# Redesigning a Minibinder Against a Bacterial TolC Family Protein

The target is a bacterial TolC family protein, possibly a single domain of it. Members of this family are best known as outer-membrane channels in bacterial export systems. Every structure and every verdict on binding below was computed; nothing was measured.

Target: SISVATFYLQVIAAKKQIEIAEVQILQTKTQLAFTRKRVDAGALPELNAAEIEAQLARDTTTLVNAQASYEQALIQLKAAINLDMATPFE

Starting binder: SVEEIEKKVEEILNDPNTSLDTIRKLFQEMISQLEKVDDSDELVKLTTEYLYSISEIANKDPNNDELYDLLMQSQQQMLQILKQKLQQIIQNQ

Here is the predicted structure of the unmutated complex.
């Protein structure tokens, strides 16, 4: 049915959002590692590292939210499949 | 091609004297390659591999300001390509 197809696409989209969030965390971690080295060498102030650490925390929250959205989309898909299977043959 | 890019990464990792211009050209080749990928799963995989590779290259000279700037710029471009292409796939379903 059209509902099952809609929820399936939402699951696919939610899974791609998780993948994007994971790549974003990788980028932020790389930035932090380089910035931390420069701070430790005295080339940059500690504030620069602290700002990136805050960004990493925000990126992590984004990943957690994407994971929760994926789980919710999956629940909706399973519900739609169960409802479609219970509907008289059309 | 992906194979040519992989070979160049290995050559740079094994050569302590690689110029910044050579590294910049490789990162541009990576970005160009990502723009050509149409399969979403391959795009995620390749983007992840390229992000690791450019970080590894930059880590050879971590106090080089120009290399650090090039790394950050290239990573942002790669991430933007991933987001734009995946968003297009989602919208066209």
């Amino acid at each position: 049915s059209i509902s099952v197809a809609t929820f399936y696409l939402q699951v696919i989209a939610a899974k791609k959002q998780i993948e994007i969030a994971e790549v974003q965390i990788l980028q932020t971690k790389t930035q932090l590692a380089f910035t931390r080295k420069r701070v430790d060498a005295g080339a940059l102030p500690e504030l620069n590292a602290a700002e990136i650490e805050a960004q990493l925390a925000r990126d992590t929250t984004t990943l957690v939210n994407a994971q929760a959205s994926y789980e919710q989309a999956l629940i909706q898909l399973k519900a739609a499949i169960n409802l479609d299977m219970a509907t008289p043959f059309e | 091609s992906v194979e040519e890019i992989e070979k160049k990464v290995e050559e740079i990792l094994n050569d302590p004297n690689t110029s910044l211009d050579t590294i910049r050209k490789l990162f541009q080749e990576m970005i160009s390659q990502l723009e050509k990928v149409d399969d979403s799963d391959e795009l995620v995989k390749l983007t992840t591999e390229y992000l690791y590779s450019i970080s590894e290259i930059a880590n050879k000279d971590p106090n080089n300001d120009e290399l650090y700037d090039l790394l950050m710029q290239s990573q942002q471009q790669m991430l933007q390509i991933l987001k734009q292409k995946l968003q297009q796939i989602i919208q066209n379903q």

The site lies mostly along a helical stretch of the target, from Ile12 to Arg38. Ile20, Val23, Leu26 and Phe34 offer greasy surface, Gln24, Gln27, Thr30 and Gln31 are polar, and Lys16, Glu19, Lys37 and Arg38 carry charge. The 93-residue binder met this surface with its third and fourth helices. In the starting model, its Leu82 packed on Ile20 and Val23, its Tyr68 on Phe34, and its Asp41 and Asp65 formed salt bridges with Lys16 and Arg38. Each step below was compared with the baseline, the best design up to that point.

## 1. Leu71Ser

The Leu71Ser variant was predicted to be no different from the baseline in binding, so the baseline stayed as it was. Leu71, on the binder's helix 4, had packed on the target's Phe34; Ser71 made no steady contact, and the binder's Gln75 also lost its packing on Gln27. Serine is too small and polar to replace leucine against an aromatic ring, but other binder residues still covered Phe34, which may be why the loss cost so little.

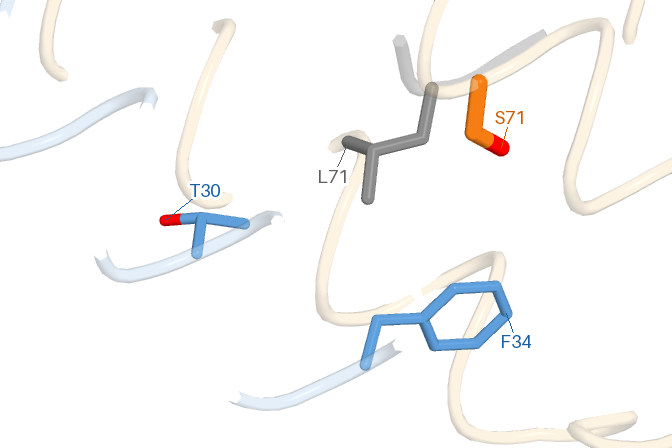
Close-up of Leu71Ser with the target's Thr30 and Phe34; the old side chain is gray, the new one orange and the target's residues blue. Here and below, any dashes link polar atoms that lie close in one sampled model; the text counts only contacts that most of the models share.

## 2. Leu82Ile

The interface of Leu82Ile was likely worse than that of the baseline, and the substitution was dropped. Leu82 sat on helix 4 against the target's Ile20 and Val23. The variant's model was too uncertain for its contacts to be read. Isoleucine is as greasy as leucine and the same size, so the difference probably lies in side-chain shape.

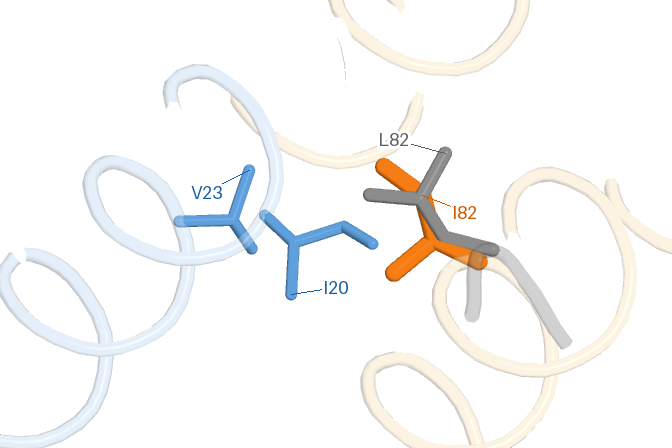
Close-up of Leu82Ile with the target's Ile20 and Val23.

## 3. Leu51Arg, Asn59Tyr and Lys83Ala

With Leu51Arg, Asn59Tyr and Lys83Ala together, the binder was predicted to grip the target much worse, and the baseline stood. Leu51 had packed on the target's Leu26, Asn59 had packed on Phe34 and hydrogen-bonded to Lys37, and Lys83 had packed on Ile20 and hydrogen-bonded to Gln24. No reliable placement came back for the new side chains. Putting a charge in Leu51's greasy contact may have hurt, but the three changes cannot be separated.

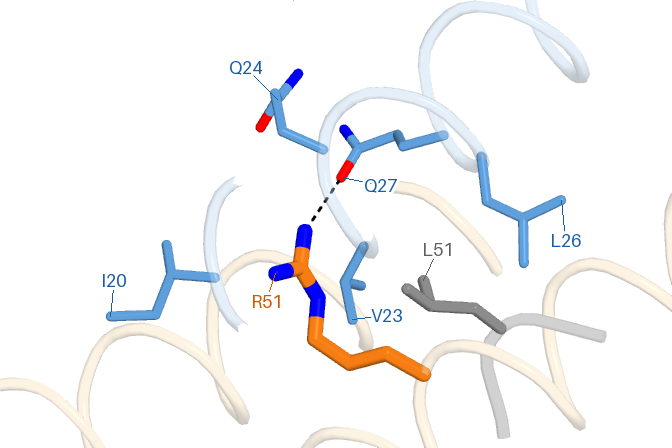
Close-up of Leu51Arg with the target's Ile20, Val23, Gln24, Leu26 and Gln27.

## 4. Thr48Arg

Thr48Arg versus the baseline: stronger, by prediction, and it became the new baseline. Thr48, on helix 3, had only grazed the target's Val23 and Leu26. Arg48 packed on Val23 and formed a salt bridge with Glu22, while the binder's Tyr52 lost its packing on Leu26. The likeliest reason for the gain is the pairing of opposite charges.

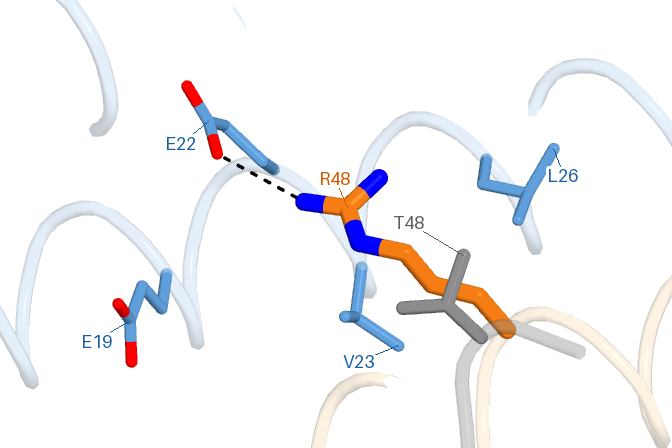
Close-up of Thr48Arg with the target's Glu19, Glu22, Val23 and Leu26.

## 5. Arg48Thr and Gln88Glu

As a result of Arg48Thr and Gln88Glu, predicted affinity decreased, and Arg48 was kept. Thr48 again only grazed Val23 and Leu26, and the salt bridge with Glu22 was gone, although Tyr52 recovered its packing on Leu26. Residue 88, on helix 4, made no steady contact as either glutamine or glutamate. The result agrees with the previous step, in which position 48 changed alone, so the missing arginine is the likelier cause.

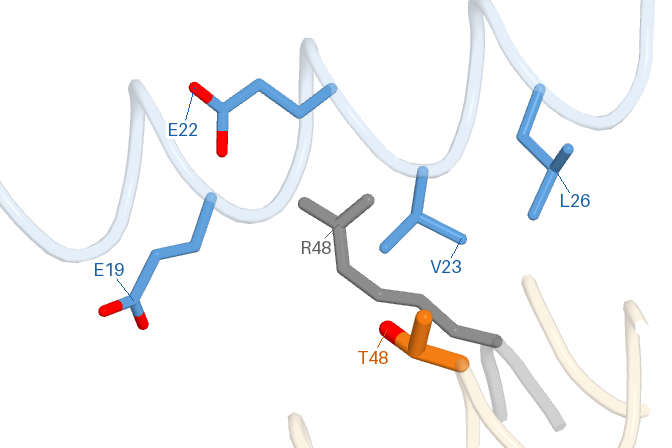
Close-up of Arg48Thr with the target's Glu19, Glu22, Val23 and Leu26.

## 6. Leu79Ile

The Leu79Ile variant was predicted to be a stronger binder than the baseline and was carried forward. On helix 4, Leu79 had packed on the target's Val23 and Gln24; Ile79 packed on Val23 and Gln27. The binder's Lys83 lost its hydrogen bond to Gln24. One contact was traded for another and a bond was lost, so the contacts do not account for the improvement.

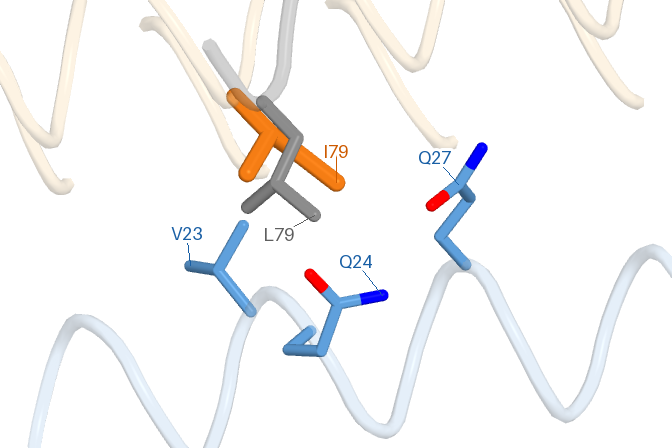
Close-up of Leu79Ile with the target's Val23, Gln24 and Gln27.

## 7. Ser40Ala and Tyr52Leu

The interface carrying Ser40Ala and Tyr52Leu was likely better than that of the baseline, and both substitutions were kept. Both positions are on helix 3. Ser40 gave up its hydrogen bond to the target's Lys16, leaving Ala40 just grazing it. Tyr52 had been without a steady partner, whereas Leu52 packed on Leu26. Ile79 also gained packing on Gln24 and Leu82 on Ile20, while Gln93 lost Leu9. Greasy contact at Leu26 may have outweighed the lost bond, though neither change was tested alone.

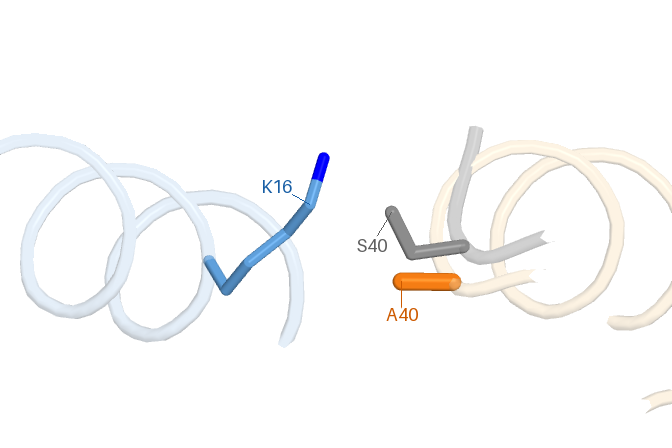
Close-up of Ser40Ala with the target's Lys16.

## 8. Asn59Gln

With Asn59Gln, the binder was predicted to grip the target about the same, and Asn59 remained. This helix 3 residue had hydrogen-bonded to the target's Lys37; Gln59 packed on Phe34 instead. One modest contact seems to have replaced another.

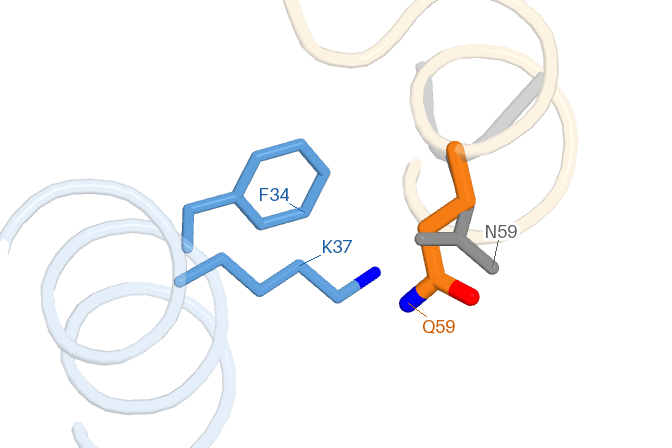
Close-up of Asn59Gln with the target's Phe34 and Lys37.

## 9. Leu71Phe

Leu71Phe versus the baseline: weaker, by prediction, so Leu71 stayed. Phe71 kept the packing on the target's Phe34 and added Thr30. Elsewhere, Arg48 gained packing on Leu26, Ser55 packed on Thr30, and the side chain of Gln75 hydrogen-bonded to the backbone of Gln27. Only Leu82's packing on Ile20 was lost. With more contacts gained than lost, the contact list does not explain the drop.

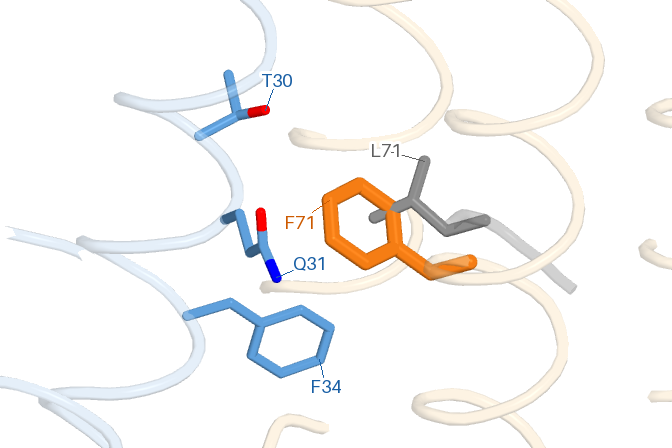
Close-up of Leu71Phe with the target's Thr30, Gln31 and Phe34.

## 10. Asn59Thr, Asp65Glu and Ile90Tyr

As a result of Asn59Thr, Asp65Glu and Ile90Tyr, affinity was predicted to decrease, and none was kept. Thr59 exchanged the hydrogen bond to the target's Lys37 for packing on Phe34. Glu65, on helix 4, hardly reached Arg38, with which Asp65 had formed a salt bridge. Tyr90 kept Ile90's packing on Ala13 and Lys16, and added packing and a backbone hydrogen bond at Ile12. The lost salt bridge is a plausible cause, but the three were not separated.

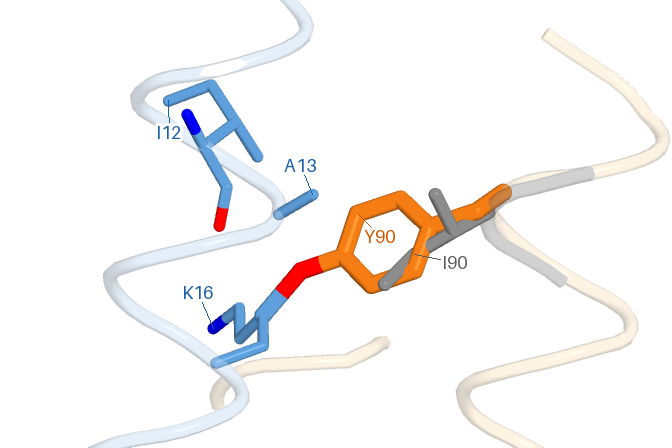
Close-up of Ile90Tyr with the target's Ile12, Ala13 and Lys16.

## 11. Leu82Tyr

The Leu82Tyr variant was predicted to be a much weaker binder than the baseline, and Leu82 stayed. Leucine had packed here on the target's Ile20 and Val23. The model gave no trustworthy position for the tyrosine, so its contacts cannot be compared. Its larger, partly polar side chain may simply not suit the space leucine filled.

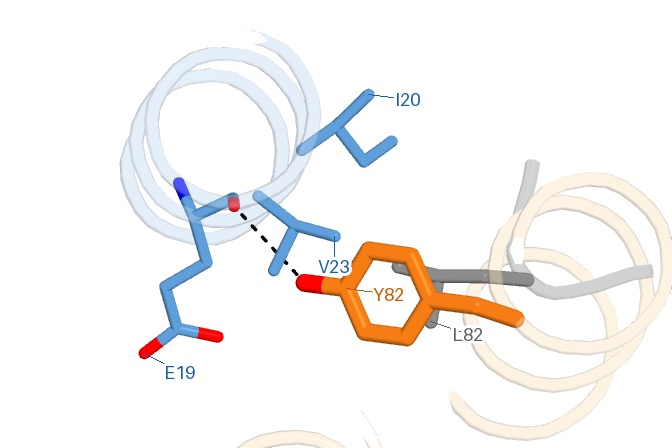
Close-up of Leu82Tyr with the target's Glu19, Ile20 and Val23.

## 12. Asp41Ser and Lys83Ala

The interface with Asp41Ser and Lys83Ala was likely worse than that of the baseline, and both were dropped. Asp41, on helix 3, had formed a salt bridge with the target's Lys16 despite lying near the like-charged Glu19; Ser41 held no steady contact. Ala83 merely grazed Ile20, where Lys83 had packed. Leu82 lost Ile20 too, and Ile79 lost Gln24. Losing the charge pair probably mattered, but the alanine may share the blame.

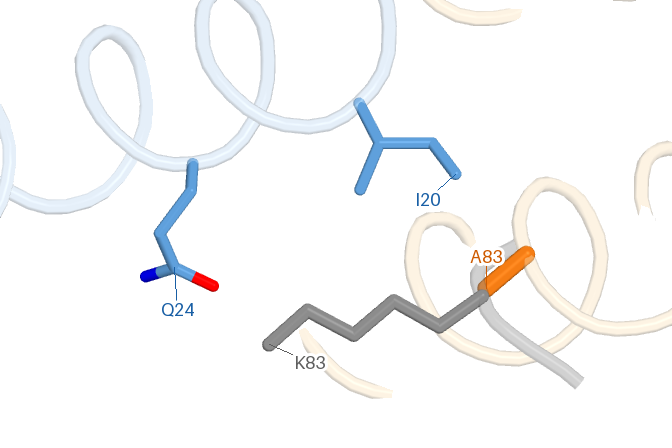
Close-up of Lys83Ala with the target's Ile20 and Gln24.

## 13. Leu51Ile and Leu71Phe

With Leu51Ile and Leu71Phe, the binder was predicted to grip the target better, and the pair was carried forward. Ile51 kept the packing on the target's Leu26 and added Gln27. Phe71 packed on Thr30, Gln31 and Phe34, and Tyr68 gained a hydrogen bond to Thr35. Arg48 lost its salt bridge with Glu22. Since Leu71Phe alone had been predicted weaker against this same baseline, the gain appears to depend on Ile51, by itself or in combination with Phe71.

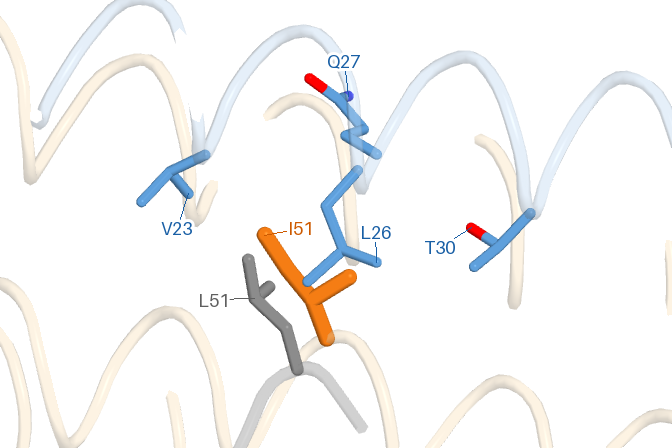
Close-up of Leu51Ile with the target's Val23, Leu26, Gln27 and Thr30.

## 14. Leu86Gln

Leu86Gln versus the baseline: equivalent, by prediction, so Leu86 was retained. This helix 4 residue had packed on the target's Ile20; Gln86 packed on both Ile20 and Lys16. The longer side chain kept the old contact, which may be why the added polarity did no evident harm.

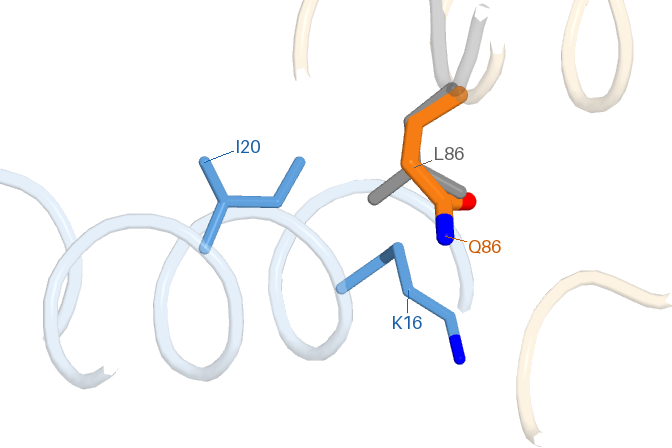
Close-up of Leu86Gln with the target's Lys16 and Ile20.

## 15. Ser55Asp, Leu86Met and Gln88Glu

As a result of Ser55Asp, Leu86Met and Gln88Glu, predicted affinity increased, and all three were kept. Asp55, on helix 3, packed on the target's Thr30 as Ser55 had. Met86 held Ile20 and added Lys16, while Glu88 still made no steady contact. Asn59 and Pro62 gained packing on Phe34, and a backbone hydrogen bond from Gln75 to Gln27 was lost. Methionine's long, greasy side chain suits its contact, but the credit cannot be divided.

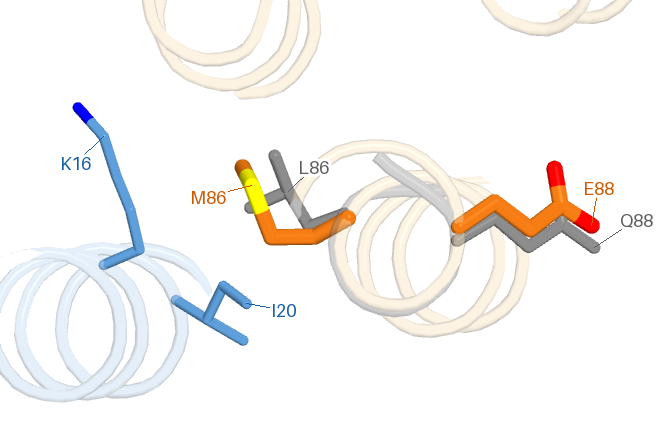
Close-up of Leu86Met and Gln88Glu with the target's Lys16 and Ile20.

## 16. Ala40Ser, Phe71Leu and Ile90Gln

The variant with Ala40Ser, Phe71Leu and Ile90Gln was predicted to be a weaker binder than the baseline, and none was adopted. Ser40 packed on the target's Lys16, just as Ala40 had. Leu71 kept Phe34 but lost Thr30 and Gln31. Gln90 only grazed Ala13 and Lys16, where Ile90 had packed, and Lys83 lost its packing on Ile20. Reduced greasy contact at 71 and 90 fits the result, without showing which change mattered more.

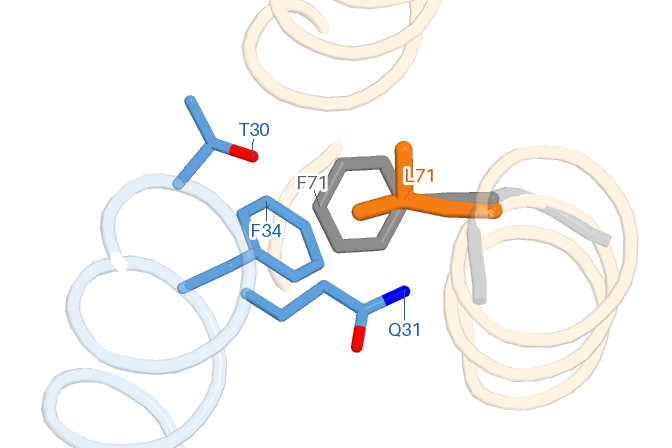
Close-up of Phe71Leu with the target's Thr30, Gln31 and Phe34.

## The final design

The best design overall was the one reached with Ser55Asp, Leu86Met and Gln88Glu. It was predicted to bind far better than the starting binder, and its interface was modelled with confidence.

Final binder: SVEEIEKKVEEILNDPNTSLDTIRKLFQEMISQLEKVDDADELVKLTREYILSIDEIANKDPNNDELYDLFMQSQQQMIQILKQKMQEIIQNQ

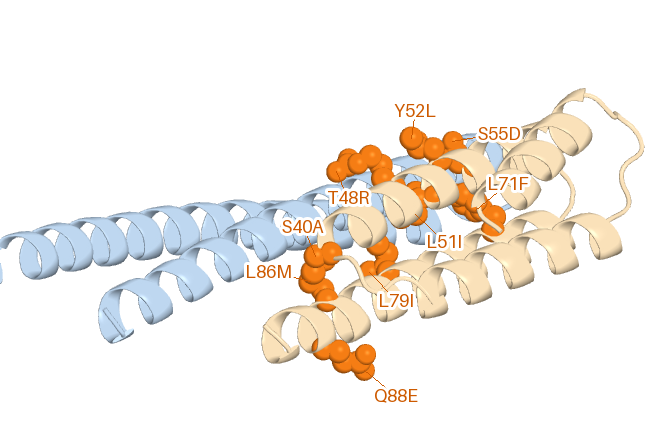
The whole final complex, with the target pale blue, the binder pale orange and the side chains that differ from the start shown as orange spheres.

## What this target wants from a binder

The predictions favor a greasy core on the binder's helices 3 and 4, flanked by well-placed charges. Position 82 is the most demanding: leucine is favored against the target's Ile20 and Val23, and both isoleucine and tyrosine were predicted to be worse. Position 79 prefers isoleucine to leucine.

Near Leu26, the predictions favor isoleucine at 51 and leucine at 52, though each arrived with another change. Arginine at 51 is best avoided, with the caution that it was tried only in a group. Position 71 depends on its surroundings: serine was tolerated early on, and phenylalanine looked useful only alongside Ile51. Position 86 is forgiving, accepting leucine, glutamine or methionine.

For charge, arginine is favored at 48, although its salt bridge with Glu22 did not persist in the final model, where it packs on Leu26. Aspartates at 41 and 65 pair with the target's Lys16 and Arg38, and the variants that lost either pairing were predicted weaker, always with other changes present. Keeping Lys83 and Ile90 is also favored, with the same reservation.

What to avoid, then, is altering the shape of Leu82, giving up the aspartate pairings, or judging a substitution by its number of contacts alone.